A binder for this site on the actinomycete enamine deaminase RidA faces a mixed chemical problem. The surface is mostly helical, with greasy side chains next to charged and polar ones, and covering the first kind risks stripping water from the second. All structures and binding outcomes here come from computer prediction, not from measurement.

The target sequence: MRNPTPVTSPAIGPAAGPYSPAVRVGDLLFVSGQGPFRPDGSQAGPTFHDQAEAVFDNIAALAAEAGTSLAHAVRIGCYLSTLAHFAEWNEACQRRLSAPHPARTTVPVALPGFDIEVDAVLWIPPASEDAASEDAAR

The starting binder, a nanobody: QVQLQESGGGLVQAGGSLRLSCAASGSTFGLILMGWYRQAPGKQRELVAVIDARGTIYADSVKGRFTISRDNAKNTVYLQMDSLRPEDTAVYYCNALFYRSGLEDYWGQGTQVTVSS

Residues are numbered sequentially along each chain, not by an antibody scheme. Every swap is in the binder, and each design is compared with the parent sequence, the best one so far.

What does Leu103→Met do in CDR3?

Prediction: It is disfavored by the calculation. Leucine rests against the target's Leu83, Phe86 and Thr106, while the methionine design has no reliable pose. A more flexible chain may cost more to hold still.

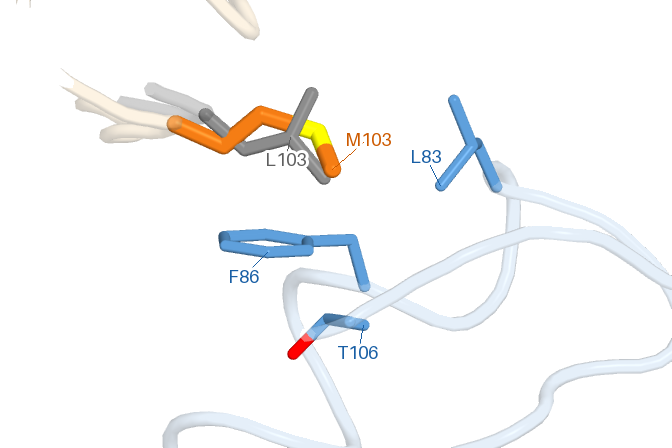
Leu103→Met near the target's Leu83, Phe86 and Thr106, with the old side chain gray, the new one orange and target residues blue. Here and below, any dashes link polar atoms that lie close in one sampled model; the description keeps to bonds found in a majority of the models.

What about Leu33→Val in CDR1 with Ile57→Met in CDR2?

Prediction: The calculation strongly disfavors the pair. In the parent, Leu33 meets the target's Leu83 and Ile57 meets its Thr82. The variant cannot be placed confidently. Valine may be too short, but either swap could be responsible.

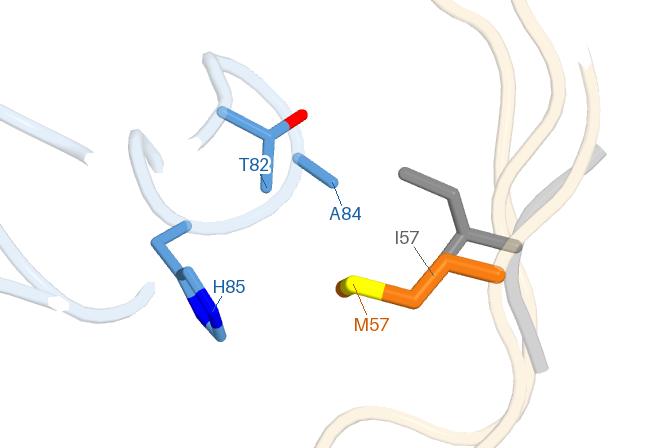
Ile57→Met beside the target's Thr82, Ala84 and His85.

How do Ile32→Lys, Leu33→Phe and Leu103→Ile fare together?

Prediction: They are heavily disfavored. All three original residues reach the target's Leu83, though Ile32 only grazes it. Adding charge, bulk and different branching around that greasy residue may spoil the fit, and no clear pose emerges.

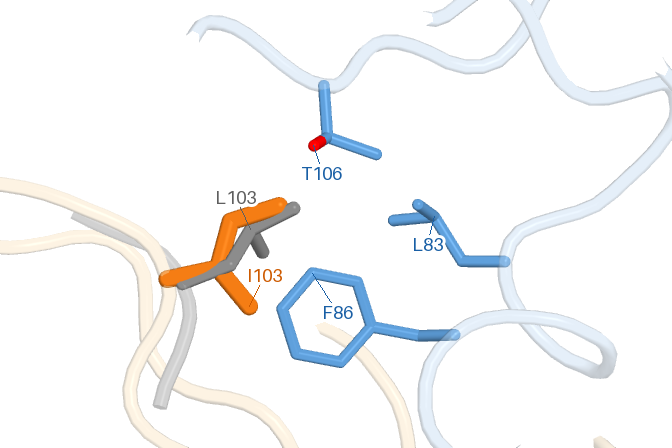
Leu103→Ile with the target's Leu83, Phe86 and Thr106.

What happens with Ile57→Glu and Leu97→Gln?

Prediction: This design is strongly disfavored. Ile57 covers the target's Thr82, and Leu97, in CDR3, lies against its Leu83 and Phe86. The variant's placement is uncertain, but both new side chains would be costly to bury without polar partners.

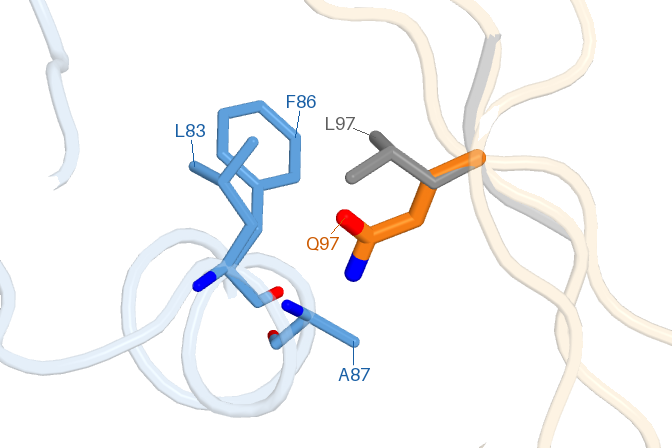
Leu97→Gln, overlaid on the parent's pose, near the target's Leu83, Phe86 and Ala87.

What is the effect of Asp105→Leu in CDR3?

Prediction: The calculation disfavors it. Aspartate touches the target's Phe86 and hydrogen-bonds to its Asn90. Leucine cannot make that bond and is bulkier, though without a trustworthy pose the cause stays open.

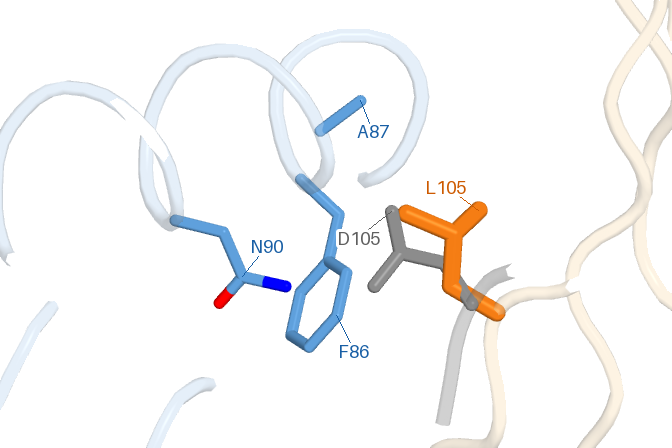
Asp105→Leu beside the target's Phe86, Ala87 and Asn90.

How does the interface respond to Leu33→Val, Val50→Trp and Leu97→Tyr?

Prediction: The trio is disfavored by a wide margin. The parent's leucines contact the target's Leu83, and Val50, in CDR2, sits on its Ala84. Two added aromatic side chains may crowd the helix, but no dependable pose confirms this.

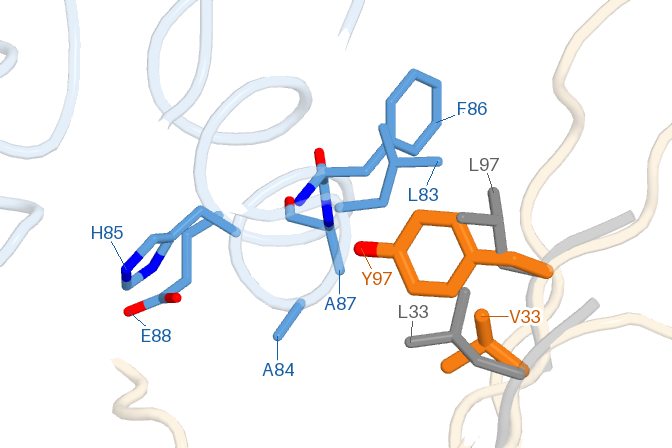
Leu33→Val and Leu97→Tyr, overlaid on the parent's pose, along the target's Leu83 to Glu88.

Does Tyr99→Asp in CDR3 matter?

Prediction: The calculation is indifferent, and the parent stays. Neither residue holds a contact with the target, which probably explains why such different chemistry is tolerated.

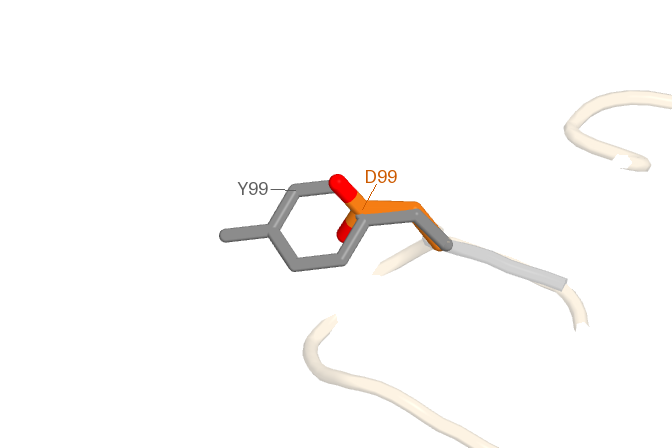
Tyr99→Asp, with no target residue near enough to draw.

What about Arg54→Gly in CDR2?

Prediction: It is favored by the calculation and enters the parent sequence. Neither residue has a lasting target contact, but the binder's framework gains elsewhere. Tyr37 now touches the target's Glu88, Leu47's backbone hydrogen-bonds to that glutamate, and Gln44 hydrogen-bonds to the target's Arg95. Glycine may let the loop relax and the binder settle differently.

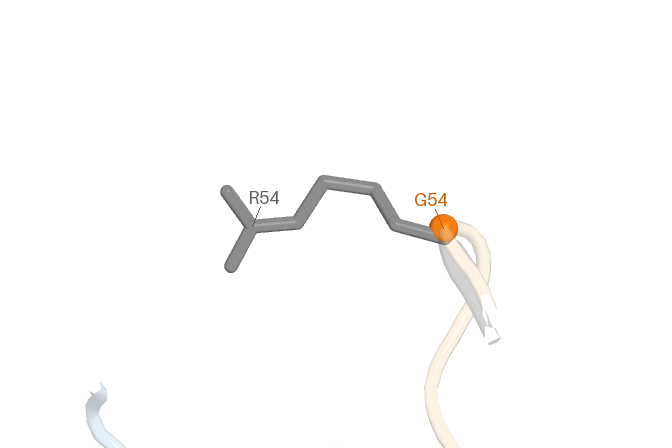
Arg54→Gly, with no target residue close enough to show.

What does Leu97→Phe do?

Prediction: It is strongly disfavored. Leucine nestles against the target's Leu83 and Phe86, whereas the phenylalanine design finds no convincing pose. Both are hydrophobic, so size and shape probably matter here too.

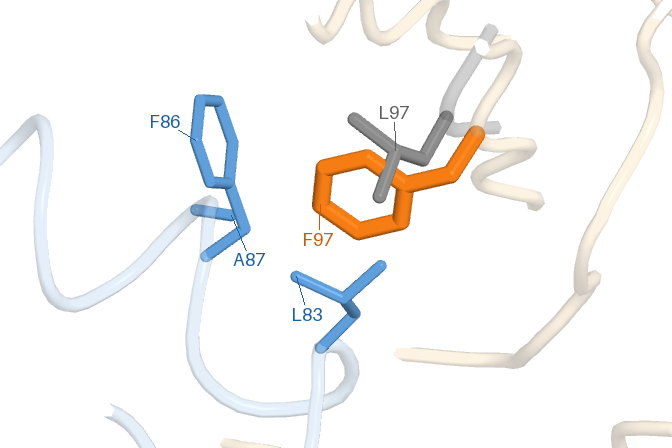
Leu97→Phe near the target's Leu83, Phe86 and Ala87.

How do Val50→Leu, Leu97→Trp and Leu103→Ile fare?

Prediction: The calculation heavily disfavors them. Val50 contacts the target's Ala84, and both leucines contact its Leu83 and Phe86. The new pose is unresolved. Tryptophan is a suspect, given the phenylalanine result, but is not tested alone.

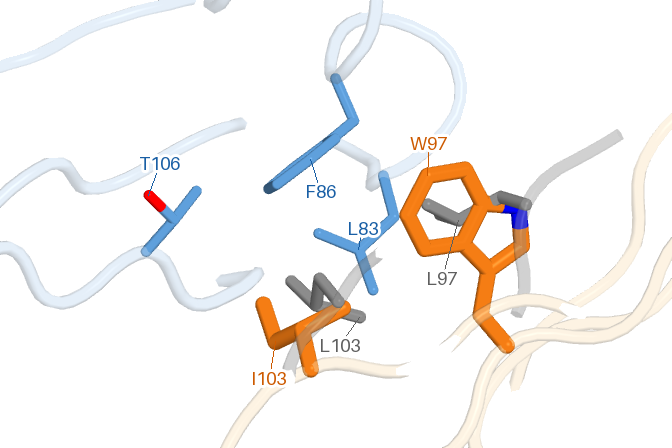
Leu103→Ile and Leu97→Trp with the target's Leu83, Phe86 and Thr106.

What happens with Ile32→Pro in CDR1?

Prediction: It is strongly disfavored. Ile32 only brushes the target's Leu83, so that contact hardly explains the loss of a reliable pose. Proline restricts the backbone and removes a hydrogen-bond donor, which may distort the loop beside the binder's Leu33.

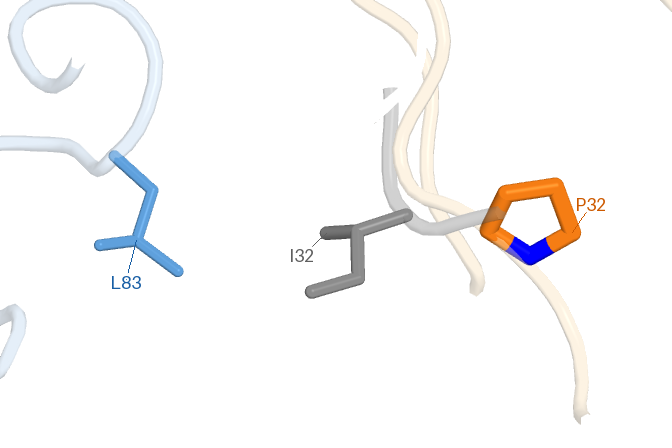
Ile32→Pro near the target's Leu83.

What about Phe29→Asn in CDR1 with Val50→Gly?

Prediction: The calculation favors the pair, and both swaps carry forward. Position 29 has no steady contact either way. Glycine gives up valine's contact with the target's Ala84, but the binder's Leu33 now reaches Ala84, and its Leu47 reaches the target's His85. Removing valine may let the helix sit closer, though neither swap can be credited alone.

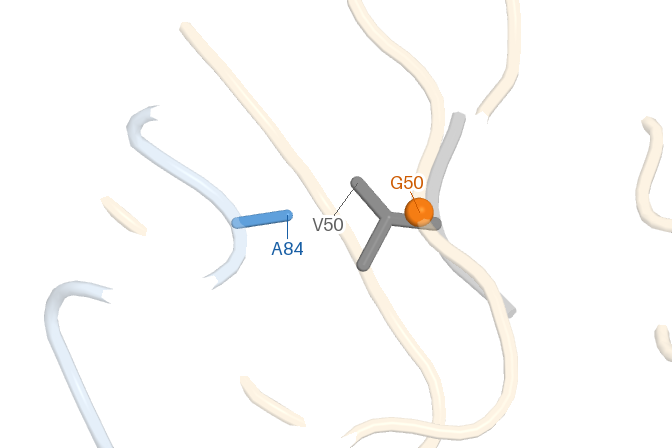
Val50→Gly beside the target's Ala84.

What does Leu103→Met do in this new parent?

Prediction: It is neither favored nor disfavored, so leucine stays. Methionine keeps leucine's contacts with the target's Leu83 and Phe86 and adds Thr106, which leucine misses in this parent. Its earlier penalty seems to depend on the surrounding sequence.

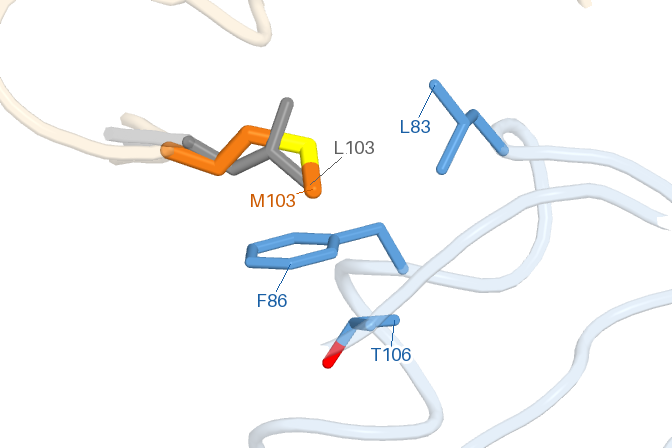
Leu103→Met against the target's Leu83, Phe86 and Thr106.

How do Ala53→Asp, Ile57→Thr and Asp105→Glu fare together?

Prediction: They are disfavored by a large margin. Position 53, in CDR2, stays clear of the target, and threonine keeps isoleucine's contact with the target's Thr82. Glutamate touches the target's Phe86 and Ala87 but loses aspartate's bond to Asn90. The binder's Tyr37 gains a hydrogen bond to Ala87's backbone, while its Arg45 loses a salt bridge to the target's Glu91. That loss may matter, as may added negative charge facing an acidic helix.

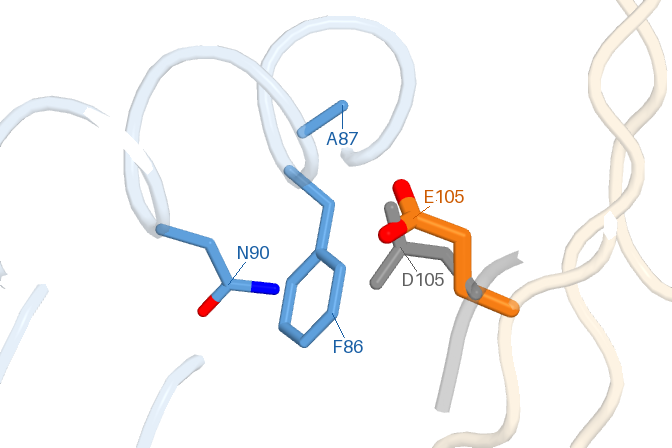
Asp105→Glu near the target's Phe86, Ala87 and Asn90.

What if Tyr99→Asp and Leu103→Met are combined?

Prediction: The calculation sees little difference, and neither is kept. Position 99 remains out of contact, while methionine covers the target's Leu83 and Phe86 as leucine does.

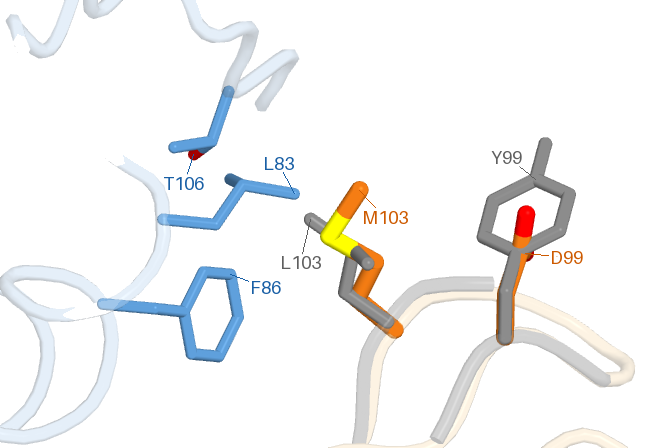
Leu103→Met and Tyr99→Asp with the target's Leu83, Phe86 and Thr106.

What about Leu33→Pro with Asn95→Gly in CDR3?

Prediction: The pair is strongly disfavored. Leu33 spans the target's Leu83 and Ala84, and Asn95 skims its Ala87. No firm pose is found. Proline would shorten the hydrophobic reach, and either swap could disturb the backbone.

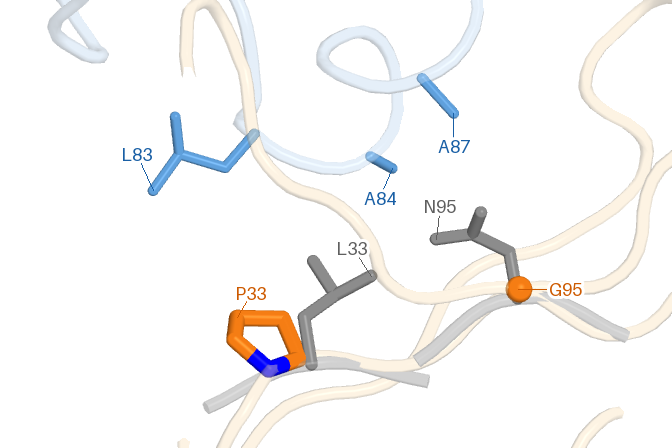
Leu33→Pro and Asn95→Gly, overlaid on the parent's pose, near the target's Leu83, Ala84 and Ala87.

How do Leu31→Met in CDR1, Ile57→Thr and Asp105→Gly fare?

Prediction: They are favored by the calculation, and all three are kept. Position 31 makes no steady contact before or after, and threonine still meets the target's Thr82. Glycine abandons aspartate's contacts with the target's Phe86 and Asn90, so that hydrogen bond is dispensable here. Less bulk or charge may help, but the contacts do not explain the gain, and no swap is isolated.

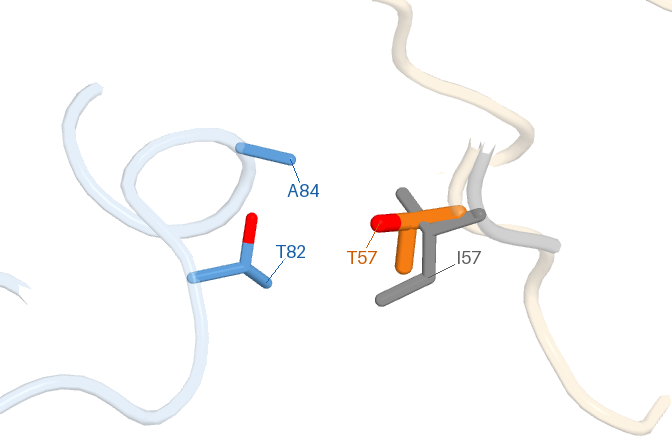
Ile57→Thr beside the target's Thr82 and Ala84.

This design is the overall best, carrying Phe29→Asn, Leu31→Met, Val50→Gly, Arg54→Gly, Ile57→Thr and Asp105→Gly. The calculation favors it far above the start, with moderate confidence in its interface.

The final sequence: QVQLQESGGGLVQAGGSLRLSCAASGSTNGMILMGWYRQAPGKQRELVAGIDAGGTTYADSVKGRFTISRDNAKNTVYLQMDSLRPEDTAVYYCNALFYRSGLEGYWGQGTQVTVSS

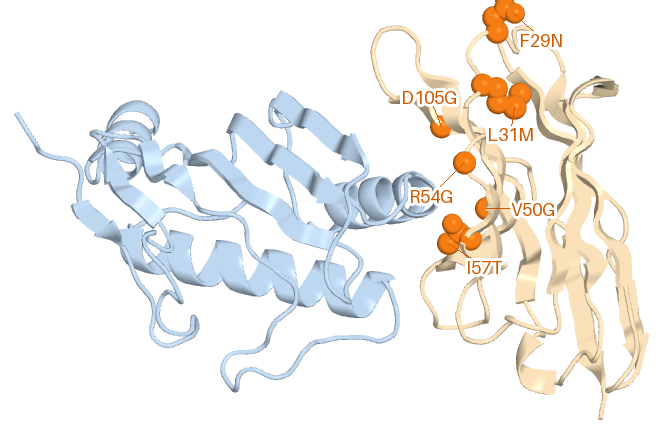
The final complex, target pale blue and binder pale orange, with side chains that differ from the start as orange spheres.

For this target, the predictions favor aliphatic side chains over its Leu83 and Phe86, supplied by the binder's Leu33, Leu97 and Leu103. Methionine can stand in at 103 in a later parent. The framework carries much of the rest: Tyr37, Leu47 and Trp107 cover the target's Ala84, His85 and Ala87, while Gln44, Arg45 and Leu47's backbone provide polar partners for its Arg95, Glu91 and Glu88. Threonine suffices at binder position 57, against the target's Thr82.

The predictions also favor glycine at binder position 54 and, alongside other swaps, at 50 and 105. They argue against phenylalanine at 97, proline at 32 and leucine at 105. More tentatively, since the evidence comes from combined swaps, they discourage other replacements of Leu97 or Leu33, added bulk at 50, and losing the salt bridge made by the binder's Arg45.